Mutating a minibinder against an ABM domain-containing protein

The target is a bacterial ABM domain-containing protein.

Target sequence: MFTVLATLKLQPGKEEEAEAVLQELAARVEAEEPGTLAYIFHRVQNEPTRIVVFEVYRDEGAFDAHRRGVLREFLGRLGPLLDSGSTKIEVLERIAGFQRS

Starting binder sequence: SNNGPPTPEELREVEEAVEEMQRLVKRKKRAIDEAFERGEITAEERTERLDAFDVVANGLFFEVMWALIDEPTEAAKKAVILAAIKIIEKLP

Co-folded model of the target and the binder:
């Protein structure tokens, strides 16, 4: 398991457009990346520009495939919609917990 | 390559480089806005320049964020950030 937490900031006034692109991205990942086990976009409550993405990959190779594949196709479309310099990407190590099926 | 954990100074240098990149981005975008406010470019041209700039800058920030994950040393991470800064400096 290779777990990633991404934090994005949307440009103010572009939230609806950006979320539509992110919904399309999520659908493409679900359809095309069997090695991506979780790919969940969250809007931070009461912060309409802040998006948190929880990502679980089978392994680091699946994360590399995502970065070179579907994600790469969307970066051009996301570029005008994101606040430049606010993206944070963290690799997480699981210490405890569960997920019910 | 380095075998020990990074020193506090090495960690600070990488953080400062990221912050410099962030300040540069803000400065470049402010310059486009000011050109519009001075009447040197149209509202449509302002939008086009900001969008083109953000495509490149966000692409570079993703590459920097991935280098923070992928690169084995703080010196290598810093080198990637400084290269991105040089590219951004040359953008209109």
């Amino acid at each position: 398991m290779f777990t990633v937490l991404a934090t994005l900031k949307l440009q103010p006034g572009k939230e609806e457009e950006a979320e539509a692109v992110l919904q399309e991205l999520a659908a493409r990942v679900e359809a095309e990346e069997p090695g991506t086990l979780a790919y969940i976009f969250h809007r931070v409550q009461n912060e309409p520009t802040r998006i948190v993405v929880f990502e679980v990959y089978r392994d680091e190779g699946a994360f590399d495939a995502h970065r070179r594949g579907v994600l790469r196709e969307f970066l051009g479309r996301l570029g005008p919609l994101l606040d430049s310099g606010s993206t944070k990407i963290e690799v997480l190590e699981r210490i405890a917990g569960f997920q019910r099926s | 390559s380095n075998n020990g954990p990074p020193t506090p100074e090495e960690l600070r240098e990488v953080e400062e480089a990221v912050e410099e990149m962030q300040r540069l981005v803000k400065r470049k975008k402010r310059a486009i806005d000011e050109a519009f406010e001075r009447g040197e470019i149209t509202a449509e041209e302002r939008t086009e320049r900001l969008d083109a700039f953000d495509v490149v800058a966000n692409g570079l920030f993703f590459e920097v964020m991935w280098a923070l994950i992928d690169e084995p040393t703080e010196a290598a991470k810093k080198a990637v950030i400084l290269a991105a800064i040089k590219i951004i400096e040359k953008l209109p």

All structures and effects described here are computed predictions, and none has been measured in an experiment.

1. What does D51->V/D54->L/I69->M do to the starting binder? Result: The mutant is predicted to bind much more weakly. All three positions lie on the binder's helix 2, where D51 forms a salt bridge with target K14, D54 hydrogen-bonds to target Q11 and S84, and I69 rests against target I89 and V91. The mutant cannot be placed reliably on the target, but valine and leucine cannot make the aspartates' polar bonds, which may contribute to the loss.

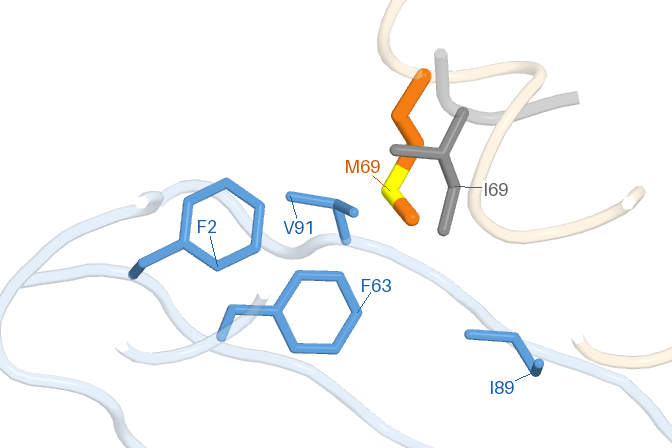
Binder I69->M, with the old side chain in gray, the new one in orange, and target F2, F63, I89 and V91 in blue. Each close-up shows one of several predicted models, with close polar atoms joined by dashes; the description keeps to bonds found in a majority of the models.

2. How does the starting binder respond to D54->A/F62->N/I69->V/D70->N? Result: Predicted binding is far weaker, and the mutant's position is uncertain. Binder F62 originally sits among target L75, L82, T87 and I89, a largely hydrophobic patch that probably suits a small, polar asparagine poorly. The mutant also gives up the hydrogen-bonding group of D54 and the charge that pairs D70 with target R67, so no single cause can be named.

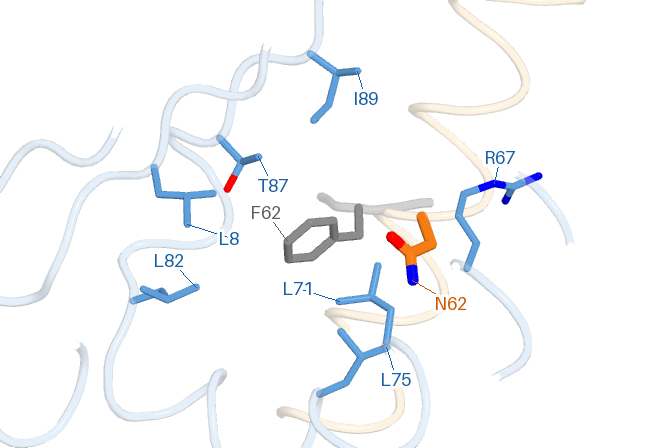
Binder F62->N, with target L75, L82, T87 and I89.

3. What follows from N58->W/F62->Y/I69->H? Result: This mutant is expected to bind much more weakly than the start. Binder N58 hydrogen-bonds to target S84 and to the backbone of target G79 and L82, a close fit that tryptophan may crowd. The other two mutations bring polar groups to hydrophobic contacts. Without a dependable model of the complex, both explanations remain tentative.

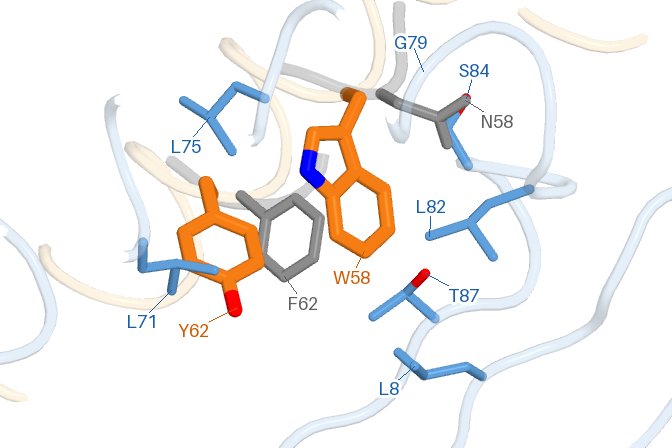
Binder N58->W and F62->Y, with target L75, G79, L82 and S84.

4. How does A57->M/N58->M/I69->T compare with the start? Result: Modelled binding is much weaker. Binder A57 only grazes target S84, and the new methionines have no trustworthy placement. Losing the hydrogen-bonding amide of N58 and offering target I89 and V91 a smaller, more polar threonine are both plausible costs.

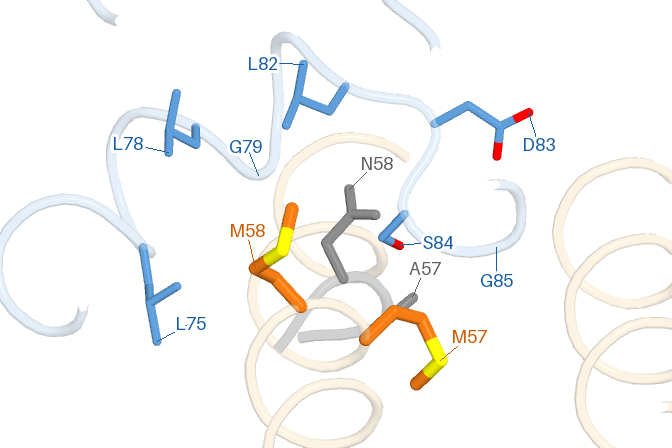
Binder N58->M and A57->M, with target G79, L82, S84 and G85.

5. What is the effect of A57->G/N58->V/F61->I/F62->L? Result: The mutant is predicted to bind more weakly than the start. Binder V58 still lies against target G79 and S84 but makes no hydrogen bonds, and I61 keeps target S84 while losing G85. Binder L62 merely brushes target L75 and I89, where phenylalanine fills the patch. A new salt bridge from binder E63 to target R72 apparently does not make up for the looser fit.

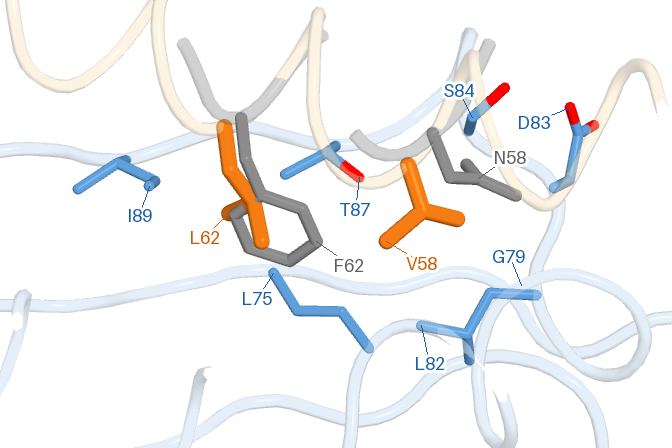
Binder N58->V and F62->L, with target L75, G79, S84 and I89.

6. What happens with V55->L/N58->I/D70->W? Result: Computed binding is far weaker, so the start remains the best design so far. There, binder V55 touches target P80, N58 bonds to the target backbone, and D70 pairs with target R67. Isoleucine and tryptophan cannot reproduce those polar interactions, a possible cause, although the mutant yields no reliable arrangement to inspect.

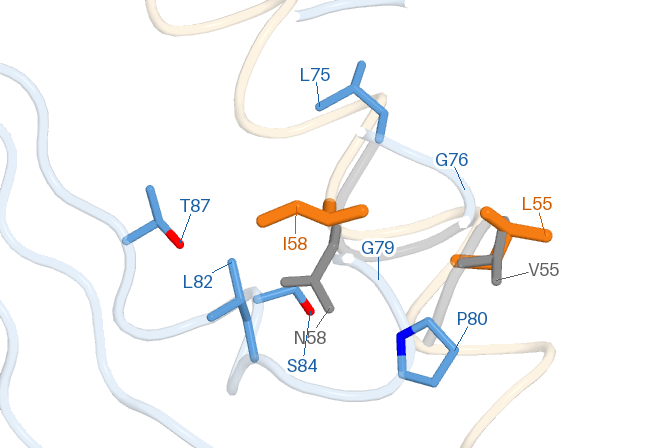
Binder N58->I and V55->L, with target G76, G79, P80 and S84.

7. How does R12->A/V55->R/M65->Q fare? Result: It is predicted to bind more tightly and becomes the best design so far, carrying all three mutations forward. Binder R55 trades valine's contact with target P80 for packing and a backbone hydrogen bond at target G76. Binder Q65 keeps methionine's contacts with target T87 and I89, adds K88, and hydrogen-bonds to the I89 backbone. Glutamine has a similar reach to methionine but a polar tip. Position 12, on helix 1, has no lasting target contact before or after, so the helix 2 changes are the likelier contributors, though neither is isolated.

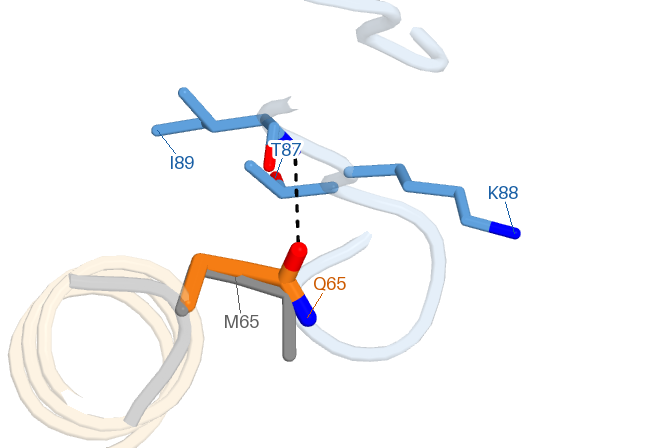
Binder M65->Q, with target T87, K88 and I89.

8. What does D51->L/A57->G/N58->D/Q65->E do to this design? Result: The mutant is predicted to bind much more weakly. Binder position 51 loses its salt bridge to target K14 and its contact with P80, and binder R55 lets go of target G76. Binder D58 and E65 keep their predecessors' contacts, and D58 adds a hydrogen bond to target S84. The lost interactions may explain the drop, perhaps along with the cost of partly burying new charges and glycine's tendency to loosen a helix.

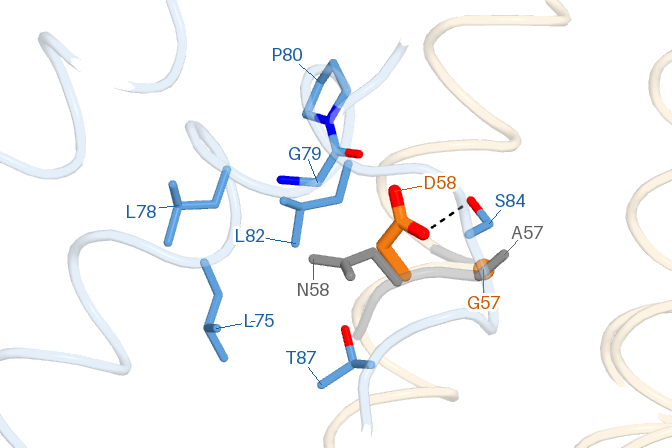
Binder N58->D and A57->G, with target G79, P80, L82 and S84.

9. Where does R55->F/F62->L/Q65->I leave the binder? Result: Expected binding falls far below that of mutant 7. Binder F55 finds no steady partner, I65 touches target T87 and I89 without a backbone bond, and L62 retains only target L75. The links from binder D51 and D54 to target K14 and Q11 also disappear. Hydrophobicity alone seems a poor substitute for fit and hydrogen bonding.

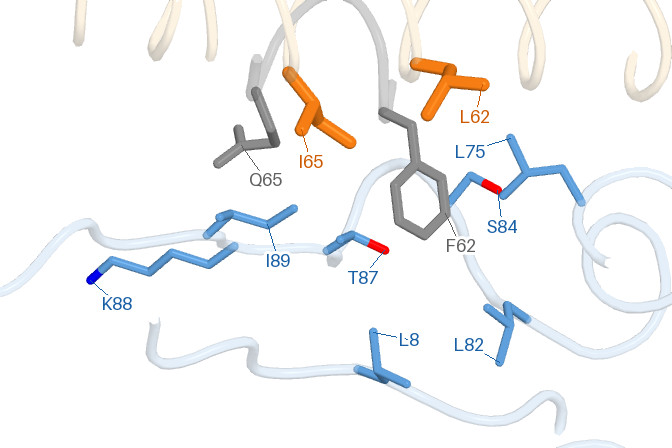
Binder Q65->I and F62->L, with target L75, L82, T87 and I89.

10. What comes of Q22->N/D54->N/A57->R/Q65->L? Result: This mutant is modelled as binding much more weakly, with no dependable placement. Binder Q22 reaches from helix 1 to hydrogen-bond with the backbone of target G85, and the shorter asparagine may fall short. Leucine cannot replace the bond from binder Q65 to target I89. Changes in charge near target Q11 and S84 could also matter.

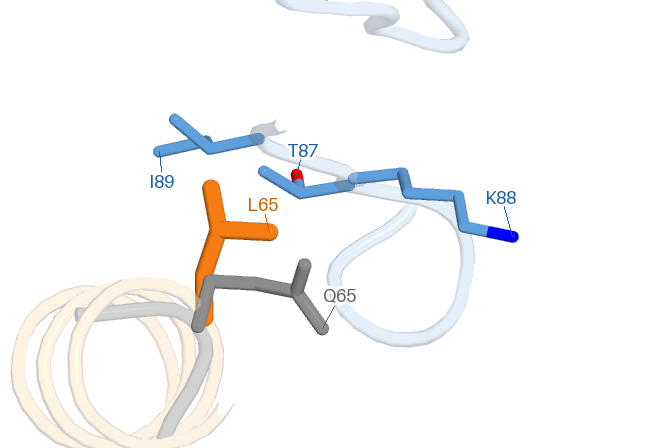
Binder Q65->L, laid onto the earlier design's pose, with target T87, K88 and I89.

11. What does W66->Y do by itself? Result: Predicted binding is about the same, and the mutation is not kept. Tryptophan on helix 2 lies against target R67, L71 and I89, while tyrosine keeps R67 and I89 and exchanges L71 for F63. This part of the target appears to accept either aromatic ring.

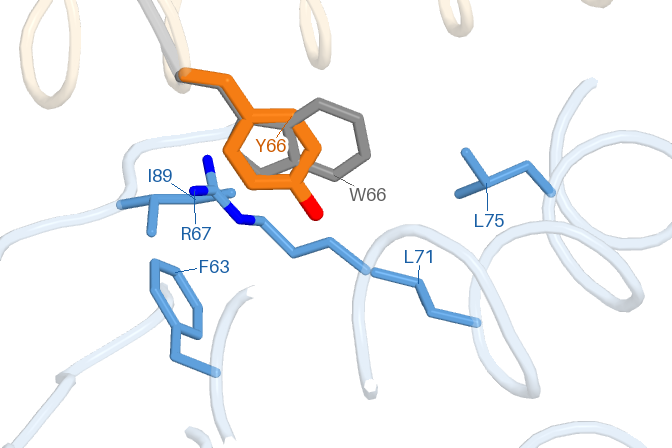
Binder W66->Y, with target F63, R67, L71 and I89.

12. How does L11->I affect the design? Result: The mutant is expected to bind about as tightly, and mutant 7 stays the best design so far. Neither side chain at this helix 1 position makes lasting contact with the target, which is consistent with a neutral swap.

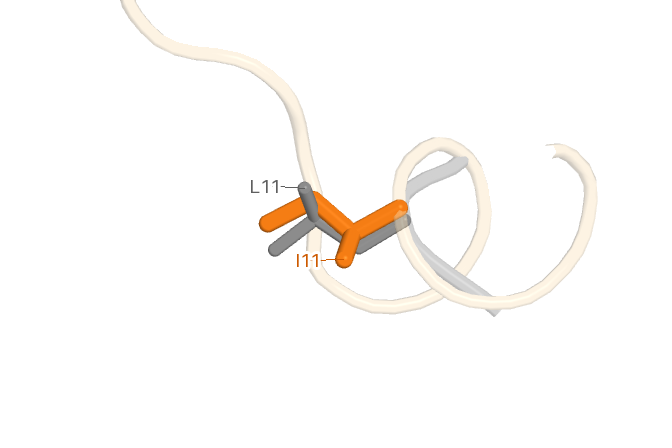
Binder L11->I, with no target residue close enough to be drawn.

13. What is the outcome of D54->N/N58->F/W66->F? Result: Binding is predicted to be much weaker. Binder N54 loses aspartate's hydrogen bond to target Q11. Binder F58 spreads over target L75, L78, G79, L82 and S84, while the neighbouring binder F62 exchanges target L82 for L71. Binder F66 keeps target R67 and I89 but loses L71. The bulky ring at 58 may compete with F62 for space, so a wider contact need not be a better one.

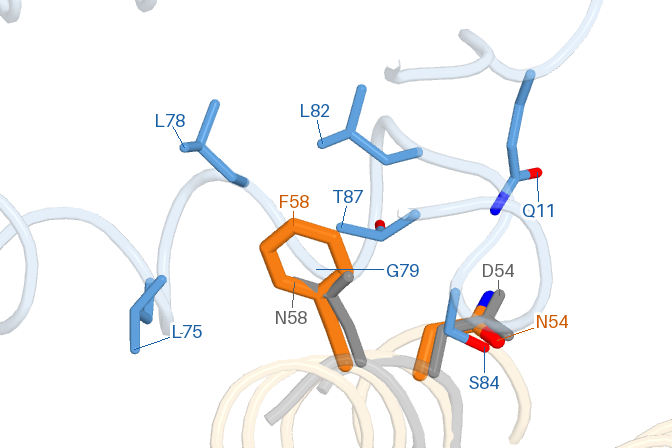
Binder N58->F and D54->N, with target Q11, L75, G79, L82 and S84.

14. How does R55->L/F62->L/D70->N compare with the best design so far? Result: It is predicted to bind far more weakly, and its contacts cannot be read with confidence. The mutations remove the arginine that bonds to target G76, the ring seated among target L75, L82, T87 and I89, and the charge facing target R67. Any of these losses could contribute.

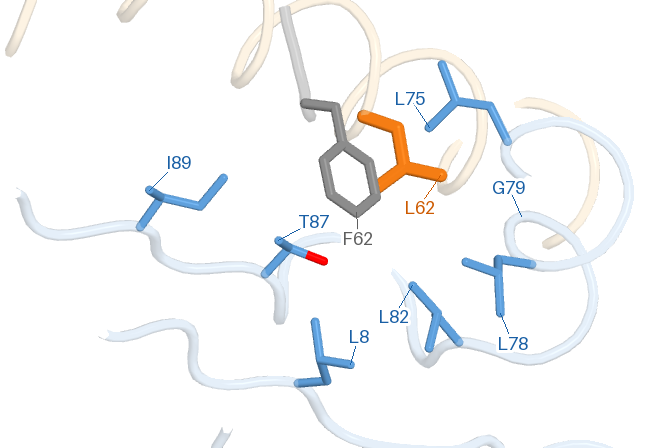
Binder F62->L, with target L75, L82, T87 and I89.

15. What does V18->Y do by itself? Result: The mutant is predicted to bind more tightly and becomes the best design so far. Valine on helix 1 has no steady target contact, whereas the longer tyrosine just reaches target G85 and T87. Binder Q65 also gains a hydrogen bond to the backbone of target T87. The gain belongs to this mutation, though its light contact suggests that part of the effect is indirect.

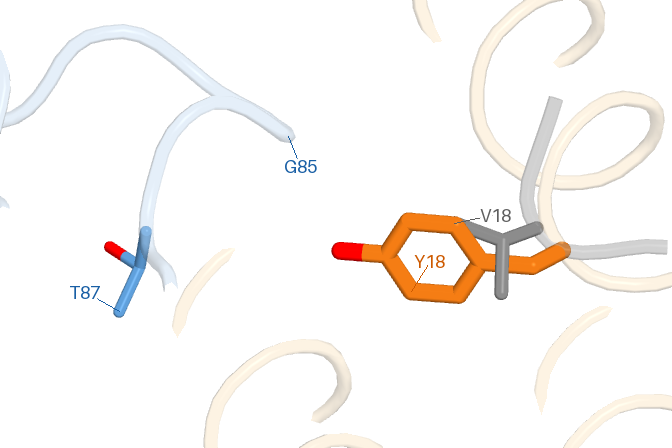
Binder V18->Y, with target G85 and T87.

16. What happens when K29->R/N58->S/W66->F/K86->A is added? Result: Predicted binding tightens, and all four mutations pass into the best design so far. Binder F66 touches target F63 and I89 as well as R67 and L71, tryptophan's partners in mutant 15. Binder S58 rests on target G79 and gives up asparagine's hydrogen bonds, which therefore seem dispensable here. Binder R29 only skims target Q11, and position 86 on helix 3 has no steady contact either way. Binder Y18 gains a bond to the backbone of target T87, while D54 loses one to target S84. Better seating of the ring at 66 may help, but F66 also appears in mutant 13 and cannot take sole credit.

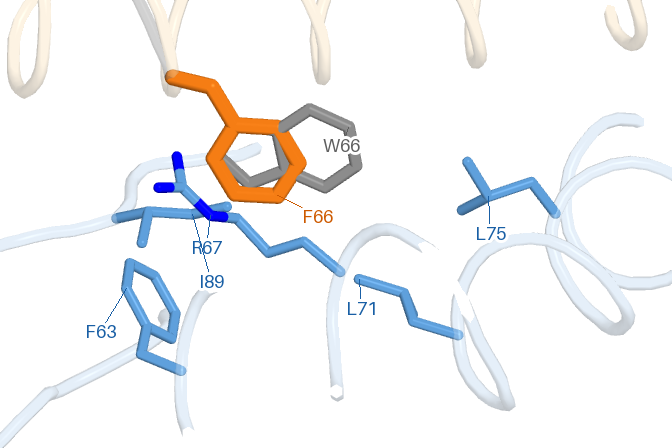
Binder W66->F, with target F63, R67, L71 and I89.

17. How does this design respond to D54->Q/F62->L/I69->Y? Result: The mutant is computed to bind much more weakly. Binder Q54 bonds to target S84 in place of Q11, and L62 holds only target L75. Binder Y69 gains target F2 and a hydrogen bond to E60 but leaves I89, while binder F66 loses target F63 and L71. The new bonds apparently fail to offset the disturbed hydrophobic core of the interface.

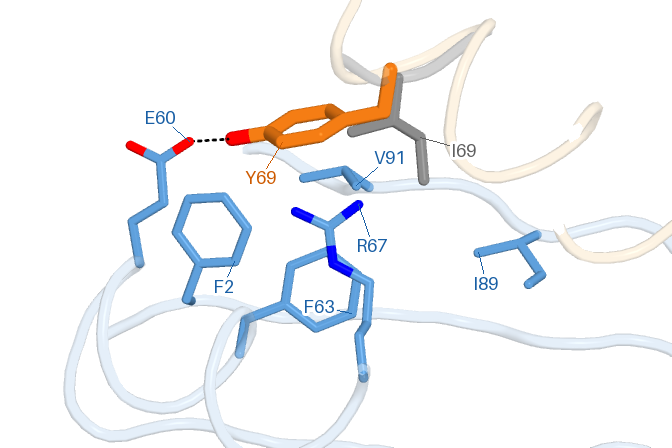
Binder I69->Y, with target F2, E60, F63, I89 and V91.

18. What follows from Y18->F/R55->H/A57->I/F62->I? Result: Modelled binding is weaker than for mutant 16. Lacking a hydroxyl, binder F18 cannot bond to the backbone of target T87. Binder H55 loses target G76, I57 makes no steady contact, and I62 keeps only target L75. The bond from binder D54 to target Q11 goes too. Lost hydrogen bonds and thinner packing probably share the blame.

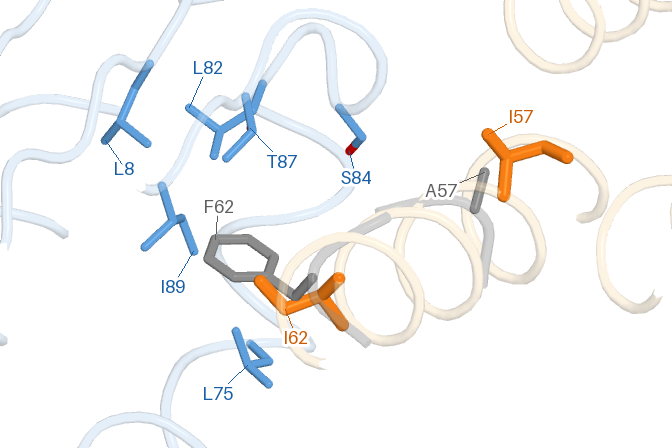
Binder F62->I and A57->I, with target L75, L82, S84 and I89.

19. What is the effect of F66->L? Result: The mutant is predicted to bind much more weakly. Phenylalanine spans target F63, R67, L71 and I89, but leucine touches only R67. Binder F62 picks up target R67 and L71, while binder Y18 loses its bond to target T87 and binder R55 and S58 lose packing at target G76 and G79. Together with the neutral tyrosine swap, this suggests that position 66 needs a broad aromatic side chain to keep the helix seated.

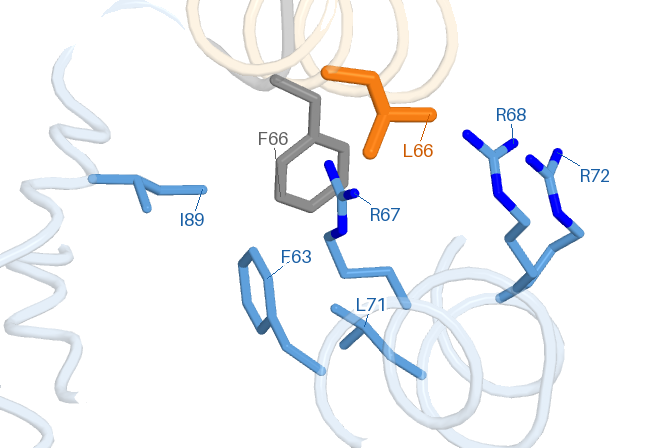
Binder F66->L, with target F63, R67, L71 and I89.

The best design overall is mutant 16, which is predicted to bind much more tightly than the start and has a confidently modelled interface. It carries R12->A/V18->Y/K29->R/V55->R/N58->S/M65->Q/W66->F/K86->A.

Final binder sequence: SNNGPPTPEELAEVEEAYEEMQRLVKRKRRAIDEAFERGEITAEERTERLDAFDRVASGLFFEVQFALIDEPTEAAKKAVILAAIAIIEKLP

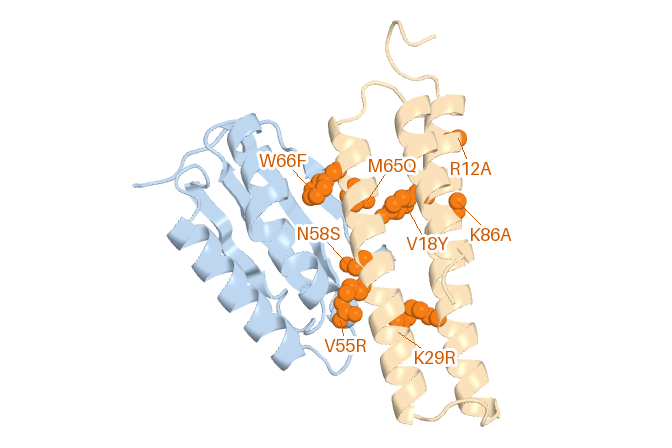
The whole final complex, with the target in pale blue, the binder in pale orange, and side chains that differ from the start as orange spheres.

Against this target, the predictions favor a hydrophobic core on binder helix 2: F62 against target L75, L82, T87 and I89, an aromatic residue at 66 against target F63, R67, L71 and I89, and I69 against target F63, I89 and V91. Binder F61 covers target S84 and G85. Around that core, they favor long side chains that hydrogen-bond to the target backbone, with binder Y18 reaching T87, Q22 reaching G85, R55 reaching G76, and Q65 reaching T87 and I89. The favored designs also retain binder D51, D54 and D70, facing target K14, Q11 and R67 respectively, and a small, neutral, polar serine or asparagine at 58.

The clearest change to avoid is leucine at binder position 66, which weakens predicted binding on its own. The predictions also disfavor replacing F62, putting a hydrophobic or charged residue at 58, and trading the surrounding polar side chains for hydrophobic ones, although that evidence comes from mutants with several changes at once.